# Design review: a helical minibinder against a DUF2190 family protein

The surface under review is a patchwork of short strands and loops on a DUF2190 family protein from Spongiibacteraceae. It mixes glycines, alanines and aliphatic side chains with asparagines, threonines and several acidic residues. The binder is a helical miniprotein of 78 residues.

Target sequence: MKNYVQKGEAITVTAPADVVAGEGVLLGDGLFGVAVNGALTGAEVTIITEGVFELPADATVAAGDVVEWNTGELLPIDAGVRIGVAVTGHANGLAQVKIG

Starting binder: SREEEDARNLVKIARLFGEIMRLIARSGLSDGFQRSYRNLAQAQIDYLRNDPKATPAMVLALLKKVRAMVERQIARNQ

Co-folded model of the target and the binder:
């Protein structure tokens, strides 16, 4: 198929800011993943766009919530972009989220 | 030389990694957060070891970001 590019589970993008390996990365309004590698701004980073990840979360996140990513943490969806669904609610500053 | 710069940066990486571990241990953050940040800092070391594109200068900058993330989380918890 001439217009197929890749499966999309792992995508290499240009880092929009300095990215540490394991950090959540949101590009624009719609592409979210967890970084496999570290990268300085402008370098390539590979993000995983599917799976369950443990990430920083606001205390209001409950299991089953549709969540957005804002300033380095998961929040229940409000005005932001849906990036996944909480598998666990907030516990000790973290929640597990299914993305993709 | 690049070799000399890399050696200096590896020394700085080792010192900063130790600093981050002490910061986490004394942080008062939950056990979950402490584990998460230790894992995040270790992941930068693993990146340096395993990825031929990783340089000591890059990893030093990324560990400085990890330190800032820990400091920010400590501030949020106060």
């Amino acid at each position: 198929m001439k217009n197929y590019v890749q499966k999309g589970e792992a995508i290499t993008v240009t880092a929009p800011a300095d990215v540490v390996a394991g950090e959540g990365v949101l590009l624009g309004d719609g592409l979210f993943g967890v970084a496999v590698n570290g990268a300085l701004t402008g370098a390539e980073v590979t993000i995983i766009t599917e799976g369950v990840f443990e990430l920083p979360a606001d205390a209001t996140v409950a299991a089953g919530d549709v969540v957005e990513w804002n300033t380095g943490e998961l929040l229940p969806i409000d005005a932001g972009v849906r990036i996944g669904v909480a598998v666990t609610g907030h516990a000790n500053g973290l929640a597990q989220v299914k993305i993709g | 030389s690049r070799e000399e710069e890399d050696a200096r940066n590896l020394v700085k990486i080792a010192r900063l990694f130790g600093e981050i571990m002490r910061l986490i241990a004394r942080s008062g953050l939950s056990d979950g957060f402490q584990r998460s940040y230790r894992n995040l800092a270790q992941a930068q070391i693993d990146y340096l070891r395993n990825d031929p594109k990783a340089t000591p200068a890059m990893v030093l900058a990324l560990l400085k970001k990890v330190r800032a993330m820990v400091e920010r989380q400590i501030a949020r918890n106060q």

All structures and binding outcomes here are predictions, with no experimental measurements behind them. Each mutant is built on the current lead, the best design so far, and compared with it.

## 1. F33M

Phe33 sits in the binder's second helix and has no assignable contacts, because the starting design cannot be placed reliably on the target. With methionine, predicted binding is essentially unchanged. Trading the ring for a flexible chain leaves the placement unresolved, and the starting design remains the current lead.

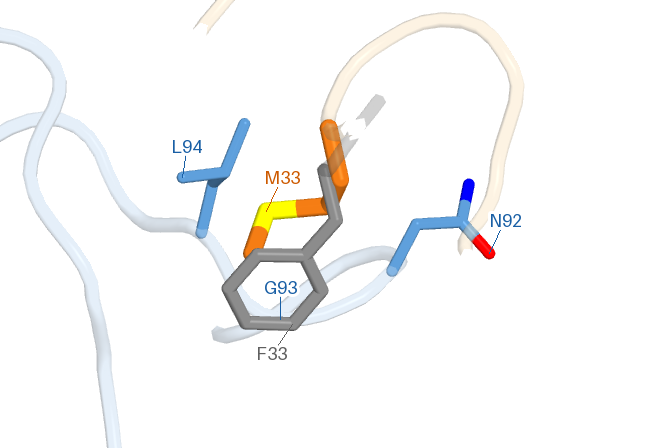
F33M is shown with the old side chain in gray, the new one in orange and target residues Asn92, Gly93 and Leu94 in blue. Throughout, dashed lines are the polar contacts of just the one model drawn; the description keeps to bonds found in a majority of the models.

## 2. L62W

Leu62, in the binder's third helix, likewise has no known partner yet. Tryptophan reduces predicted binding and is not kept. The complex remains uncertain, so the bulk of the indole ring is only a possible cause.

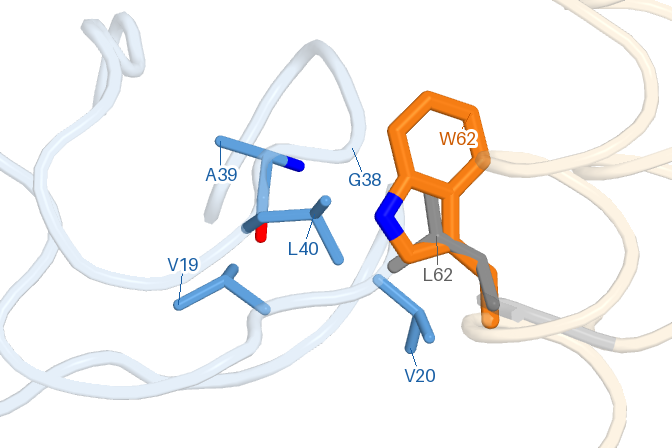
L62W is drawn with target residues Val20, Gly38 and Leu40.

## 3. R76M

Binder Arg76 lies near the end of the third helix, its contacts still undefined. Predicted binding is reduced with methionine, and the arginine stays. The mutation preserves a long side chain but removes its charge, and no dependable binding mode emerges.

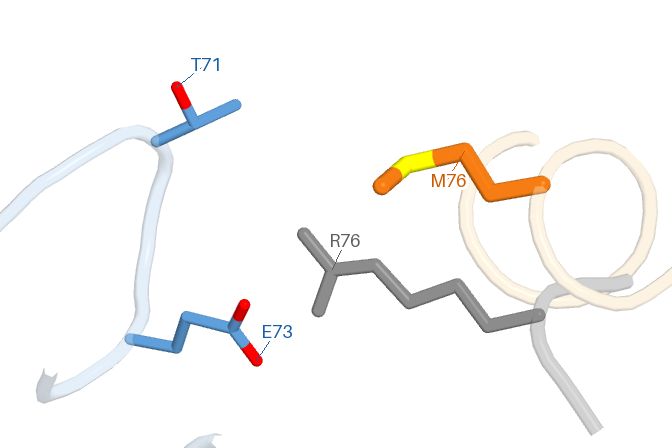
R76M appears beside target residues Thr71 and Glu73.

## 4. R76S

The same arginine, with no established partner, now becomes a small polar serine. This mutant also has reduced predicted binding and is dropped. Its placement is unresolved too, but both replacements lack a positive charge, which may matter against an acidic target.

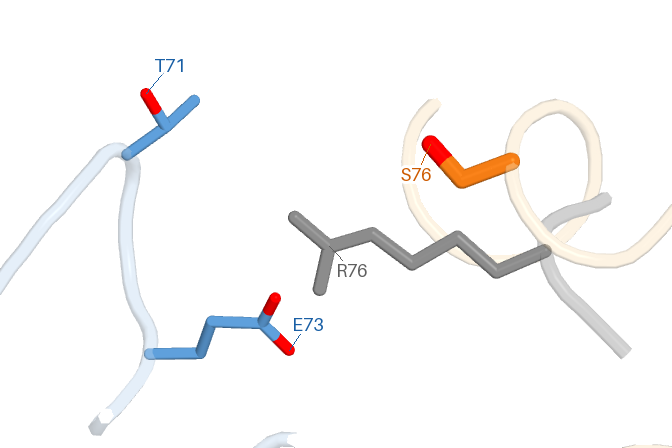
R76S is shown with target residues Thr71 and Glu73.

## 5. L62A

Binder Leu62, whose contacts remain unknown, is trimmed to alanine. Predicted binding is reduced, so leucine is retained. There is no reliable interface to inspect, although losses with both a larger and a smaller residue suggest that size matters here.

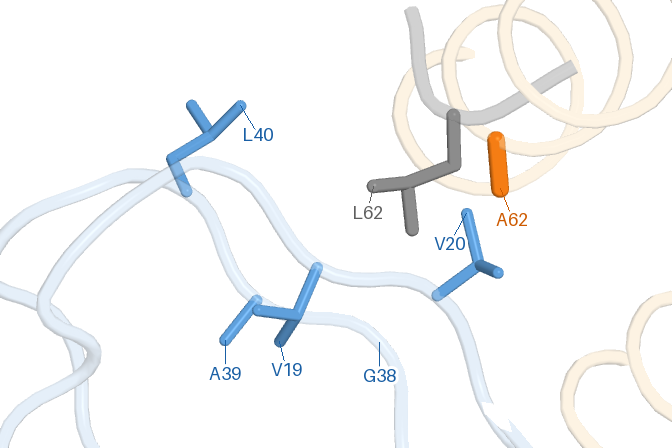
L62A is drawn near target residues Val20, Gly38 and Leu40.

## 6. Q44L

Gln44 belongs to the binder's second helix and cannot yet be paired with any target residue. Leucine reduces predicted binding and is set aside. It cannot form the hydrogen bonds that an amide can, but the uncertain docking leaves that explanation tentative.

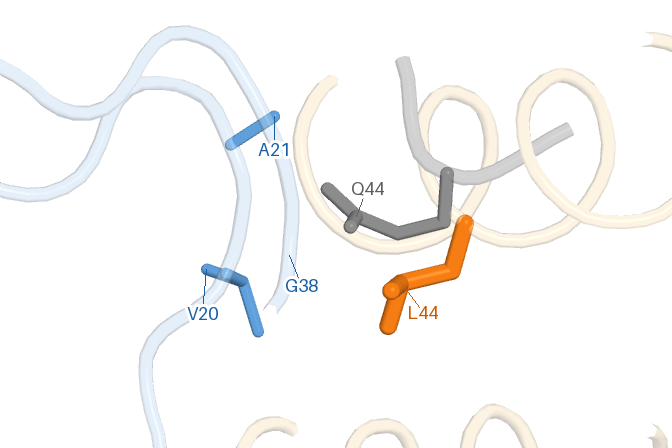
Q44L appears with target residues Val20, Ala21 and Gly38.

## 7. F33Y

This mutation adds a hydroxyl to binder Phe33, still without defined contacts. Predicted binding stays about the same, and the current lead stands.

The model does now settle on a placement. Tyr33 rests against target Pro56 and Gly93 and hydrogen bonds to Glu73 and the backbone of Ala57, while its own backbone bonds to that of Asn92. These contacts do not explain why no gain follows.

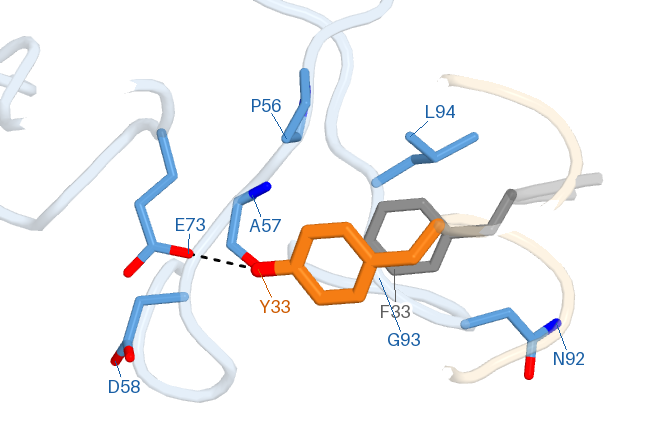
F33Y is shown among target residues Pro56, Ala57, Glu73, Asn92 and Gly93.

## 8. F33L

Binder Phe33, with no established contacts in the current lead, is replaced by leucine. Predicted binding is greatly improved, and this mutant becomes the current lead.

Leu33 lies against target Pro56 and Gly93 and makes a main-chain hydrogen bond with the backbone of Asn92. Tyrosine makes those contacts too, so the difference probably lies in shape. A compact, branched side chain may fit the proline and glycine surface better than an aromatic ring or the longer methionine.

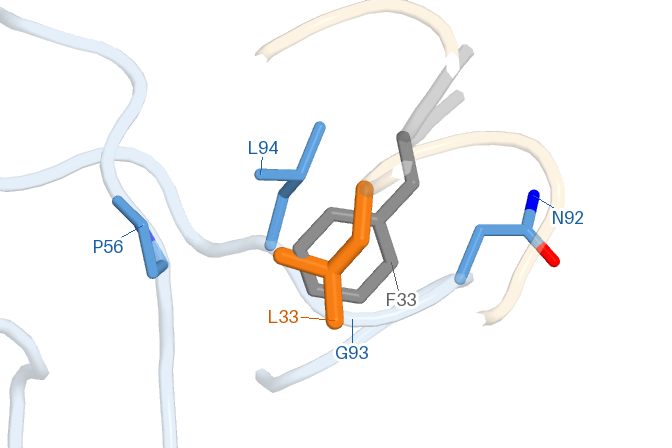
F33L is drawn with target residues Pro56, Asn92, Gly93 and Leu94.

## 9. A61R

Ala61, in the binder's third helix, only grazes target Leu40. Arginine improves predicted binding, making F33L+A61R the current lead.

Arg61 lies along target Leu40 and Asp18 and forms a salt bridge with the aspartate. Its long stem and charged tip plausibly suit a spot where a hydrophobic residue adjoins an acid. Binder Arg35 also gains a salt bridge with target Glu54, so the benefit may not be entirely local.

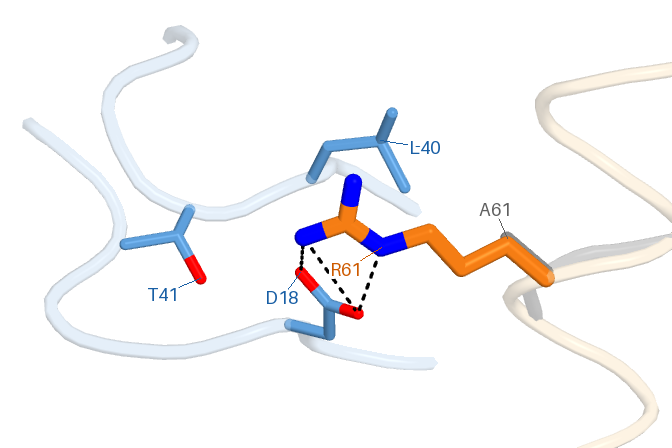
A61R appears with target residues Asp18, Leu40 and Thr41.

## 10. S30T

Ser30, in a binder loop, touches target Asn92 and hydrogen bonds to its backbone. Threonine leaves predicted binding effectively unchanged and is not adopted. It makes the same contacts, as befits a residue that keeps the hydroxyl, and its extra methyl group seems to add little.

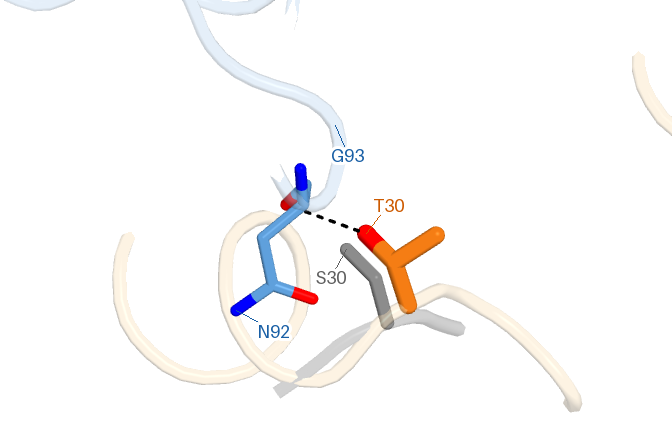
S30T is shown beside target residues Asn92 and Gly93.

## 11. L62N

In the current lead, binder Leu62 sits against target Gly38 and Leu40. With asparagine, predicted binding is sharply reduced, and the mutant is discarded.

The binder can no longer be positioned with any confidence. Asparagine is not far from leucine in size, so the likely problem is a polar amide in a place that calls for hydrophobic packing.

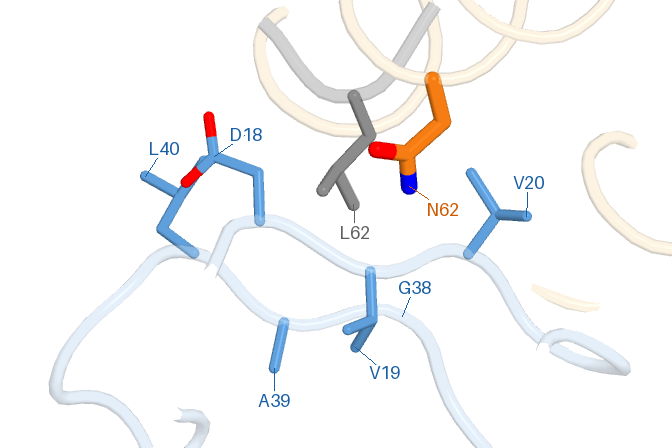
L62N is drawn with target residues Val20, Gly38, Ala39 and Leu40.

## 12. G32K

Gly32, in the binder's second helix, makes only glancing contact with target Asn92 and Leu94. Predicted binding is reduced by lysine, so glycine stays.

Lys32 reaches target Leu94 and forms a salt bridge with Glu54. However, binder Arg35 loses its bridge to that glutamate, and Leu33 loses contact with target Pro56. The lysine appears merely to take over an existing charge pair while disturbing the packing next door.

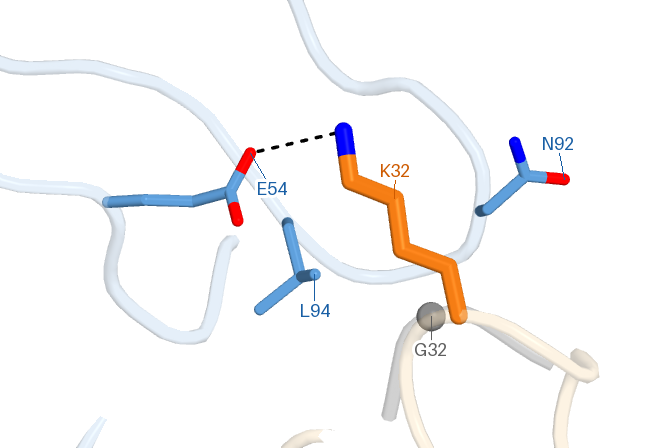
G32K appears with target residues Glu54, Asn92 and Leu94.

## 13. Q44Y

Binder Gln44 now lies against target Val20 and hydrogen bonds to the backbone of Ala21. Tyrosine greatly reduces predicted binding and is not carried forward.

The complex loses its defined arrangement. The rigid ring probably cannot fit while reproducing the amide's backbone bond. Leucine cannot supply that bond either, which is consistent with its earlier result.

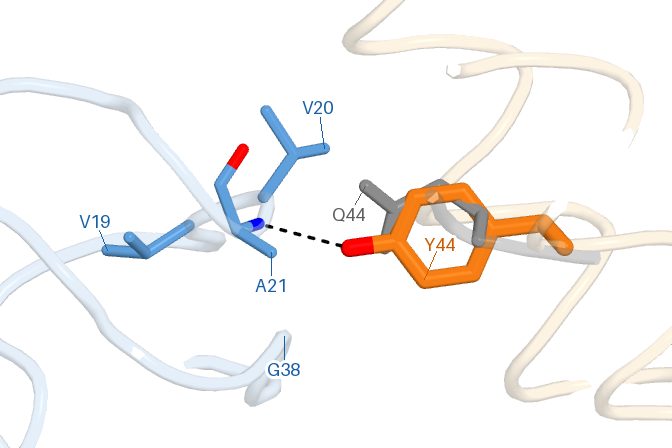
Q44Y is shown with target residues Val20, Ala21 and Gly38.

## 14. L62M

Binder Leu62, in contact with target Gly38 and Leu40, is exchanged for another hydrophobic residue, methionine. The result is a large reduction in predicted binding, and the current lead is kept.

Met62 touches target Val20, Gly38 and Ala39 but not Leu40, and the salt bridge between binder Arg35 and target Glu54 disappears. Taken with tryptophan, alanine and asparagine, this suggests that the site needs leucine's size and branching as well as its hydrophobicity.

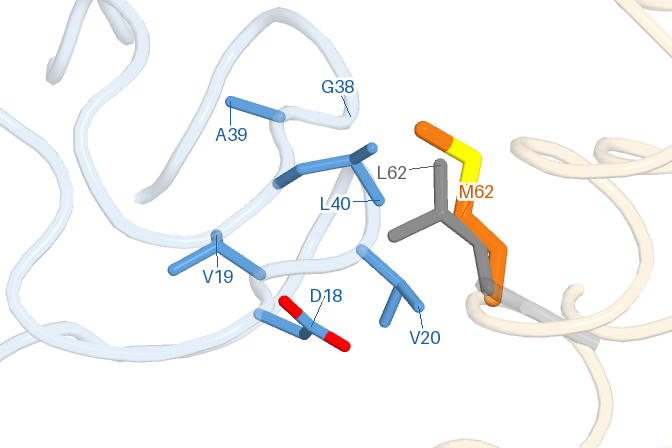
L62M is drawn among target residues Val20, Gly38, Ala39 and Leu40.

## 15. Y47F

Tyr47, in the binder's second helix, rests on target Gly38 and hydrogen bonds to its backbone. Removing the hydroxyl greatly improves predicted binding, and F33L+A61R+Y47F becomes the current lead.

Phe47 gives up the hydrogen bond and lies against both Asn37 and Gly38 of the target. Binder Ala43 and Gln44 gain packing against target Ala21, while Arg61 loses its packing against Asp18 and Met69 its contact with Glu23. The hydroxyl may have been holding the helix in a less favorable position, with the bare ring letting it settle closer.

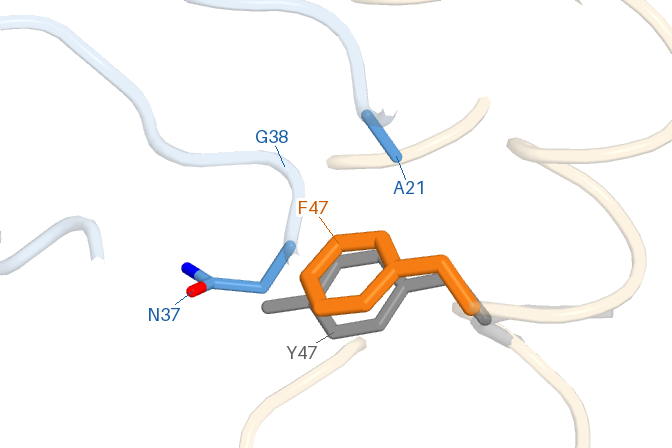
Y47F appears with target residues Ala21, Asn37 and Gly38.

## 16. R72A

Arg72, in the binder's third helix, touches target Thr71 and hydrogen bonds to its backbone. Predicted binding is about the same with alanine, so the current lead is unaltered.

Ala72 has no persistent target contact, while binder Met69 regains contact with target Glu23. Either the arginine contributes little or that adjustment offsets its loss.

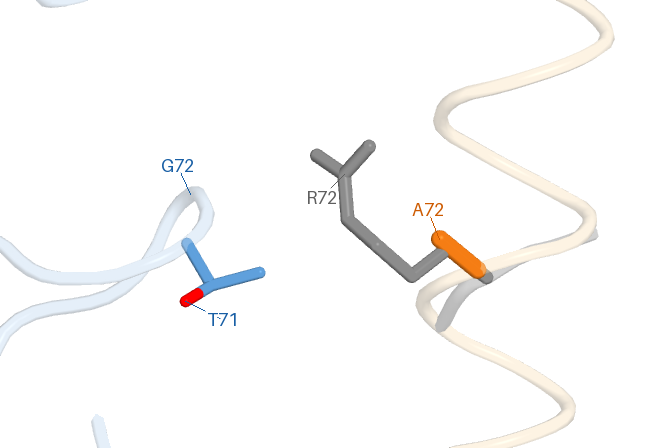
R72A is shown beside target residues Thr71 and Gly72.

## 17. S30K

Binder Ser30 still touches target Asn92 and bonds to its backbone. Lysine leaves predicted binding essentially unchanged, and serine is retained.

Lys30 lies against target Asn92 and Gly93 without the hydrogen bond. Binder Ser36 gains contact with target Leu94, and Arg35 loses its bridge to Glu54. New packing may balance the lost polar contacts, and neither of those seems indispensable.

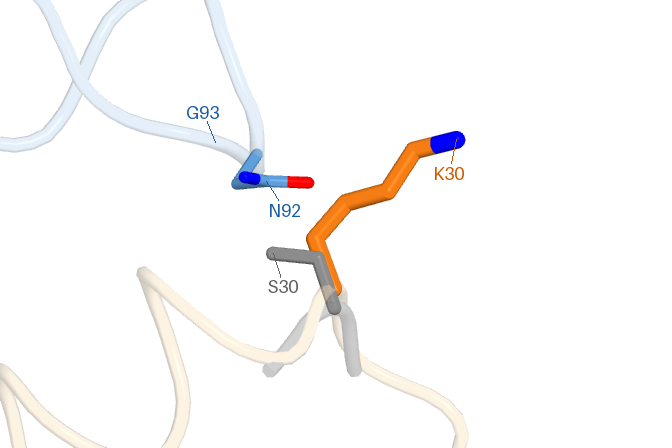
S30K is drawn with target residues Asn92 and Gly93.

## The resulting design

The best design is F33L+A61R+Y47F. Its predicted binding is greatly improved over the start, and its interface is modelled with confidence.

Final sequence: SREEEDARNLVKIARLFGEIMRLIARSGLSDGLQRSYRNLAQAQIDFLRNDPKATPAMVLRLLKKVRAMVERQIARNQ

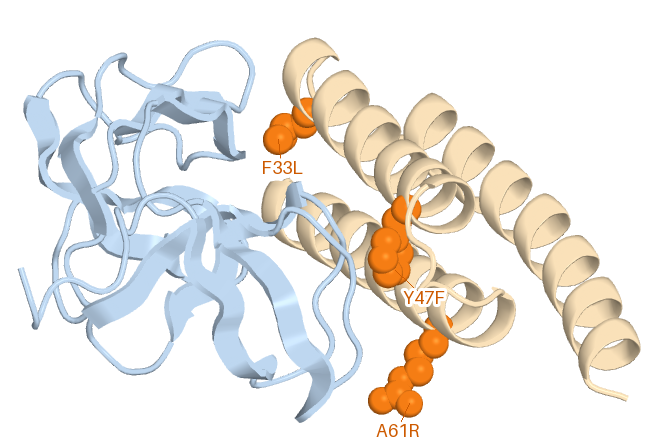
The whole final complex is shown with the target in pale blue, the binder in pale orange and the side chains that differ from the start as orange spheres.

## What this target wants from a binder

The predictions favor closely fitted hydrophobic side chains on the binder's second and third helices. Leucine suits position 33, against target Pro56 and Gly93. Phenylalanine suits position 47, over Asn37 and Gly38. Position 62, against Val20, Gly38 and Leu40, prefers leucine to every alternative tried. Binder Leu40, Val66 and Met69 also cover target Val20, and Met58 meets target Leu40, though these positions are untested.

Among polar residues, the predictions favor Gln44, which bonds to the backbone of target Ala21, and Arg61, which pairs with Asp18. Arg76 pairs with target Glu73 and looks worth keeping, although its replacements were tested only while the placement was uncertain. Binder Lys65 and Arg35 add modelled salt bridges to Glu23 and Glu54. Positions 30 and 72 appear more tolerant.

The changes to avoid, on these predictions, are departures from Leu62, leucine or tyrosine at 44, and lysine in place of Gly32. An extra hydrogen bond or salt bridge is no assurance of better predicted binding, as Tyr33, Tyr47 and Lys32 show, and the fit of the surrounding side chains seems to count for more.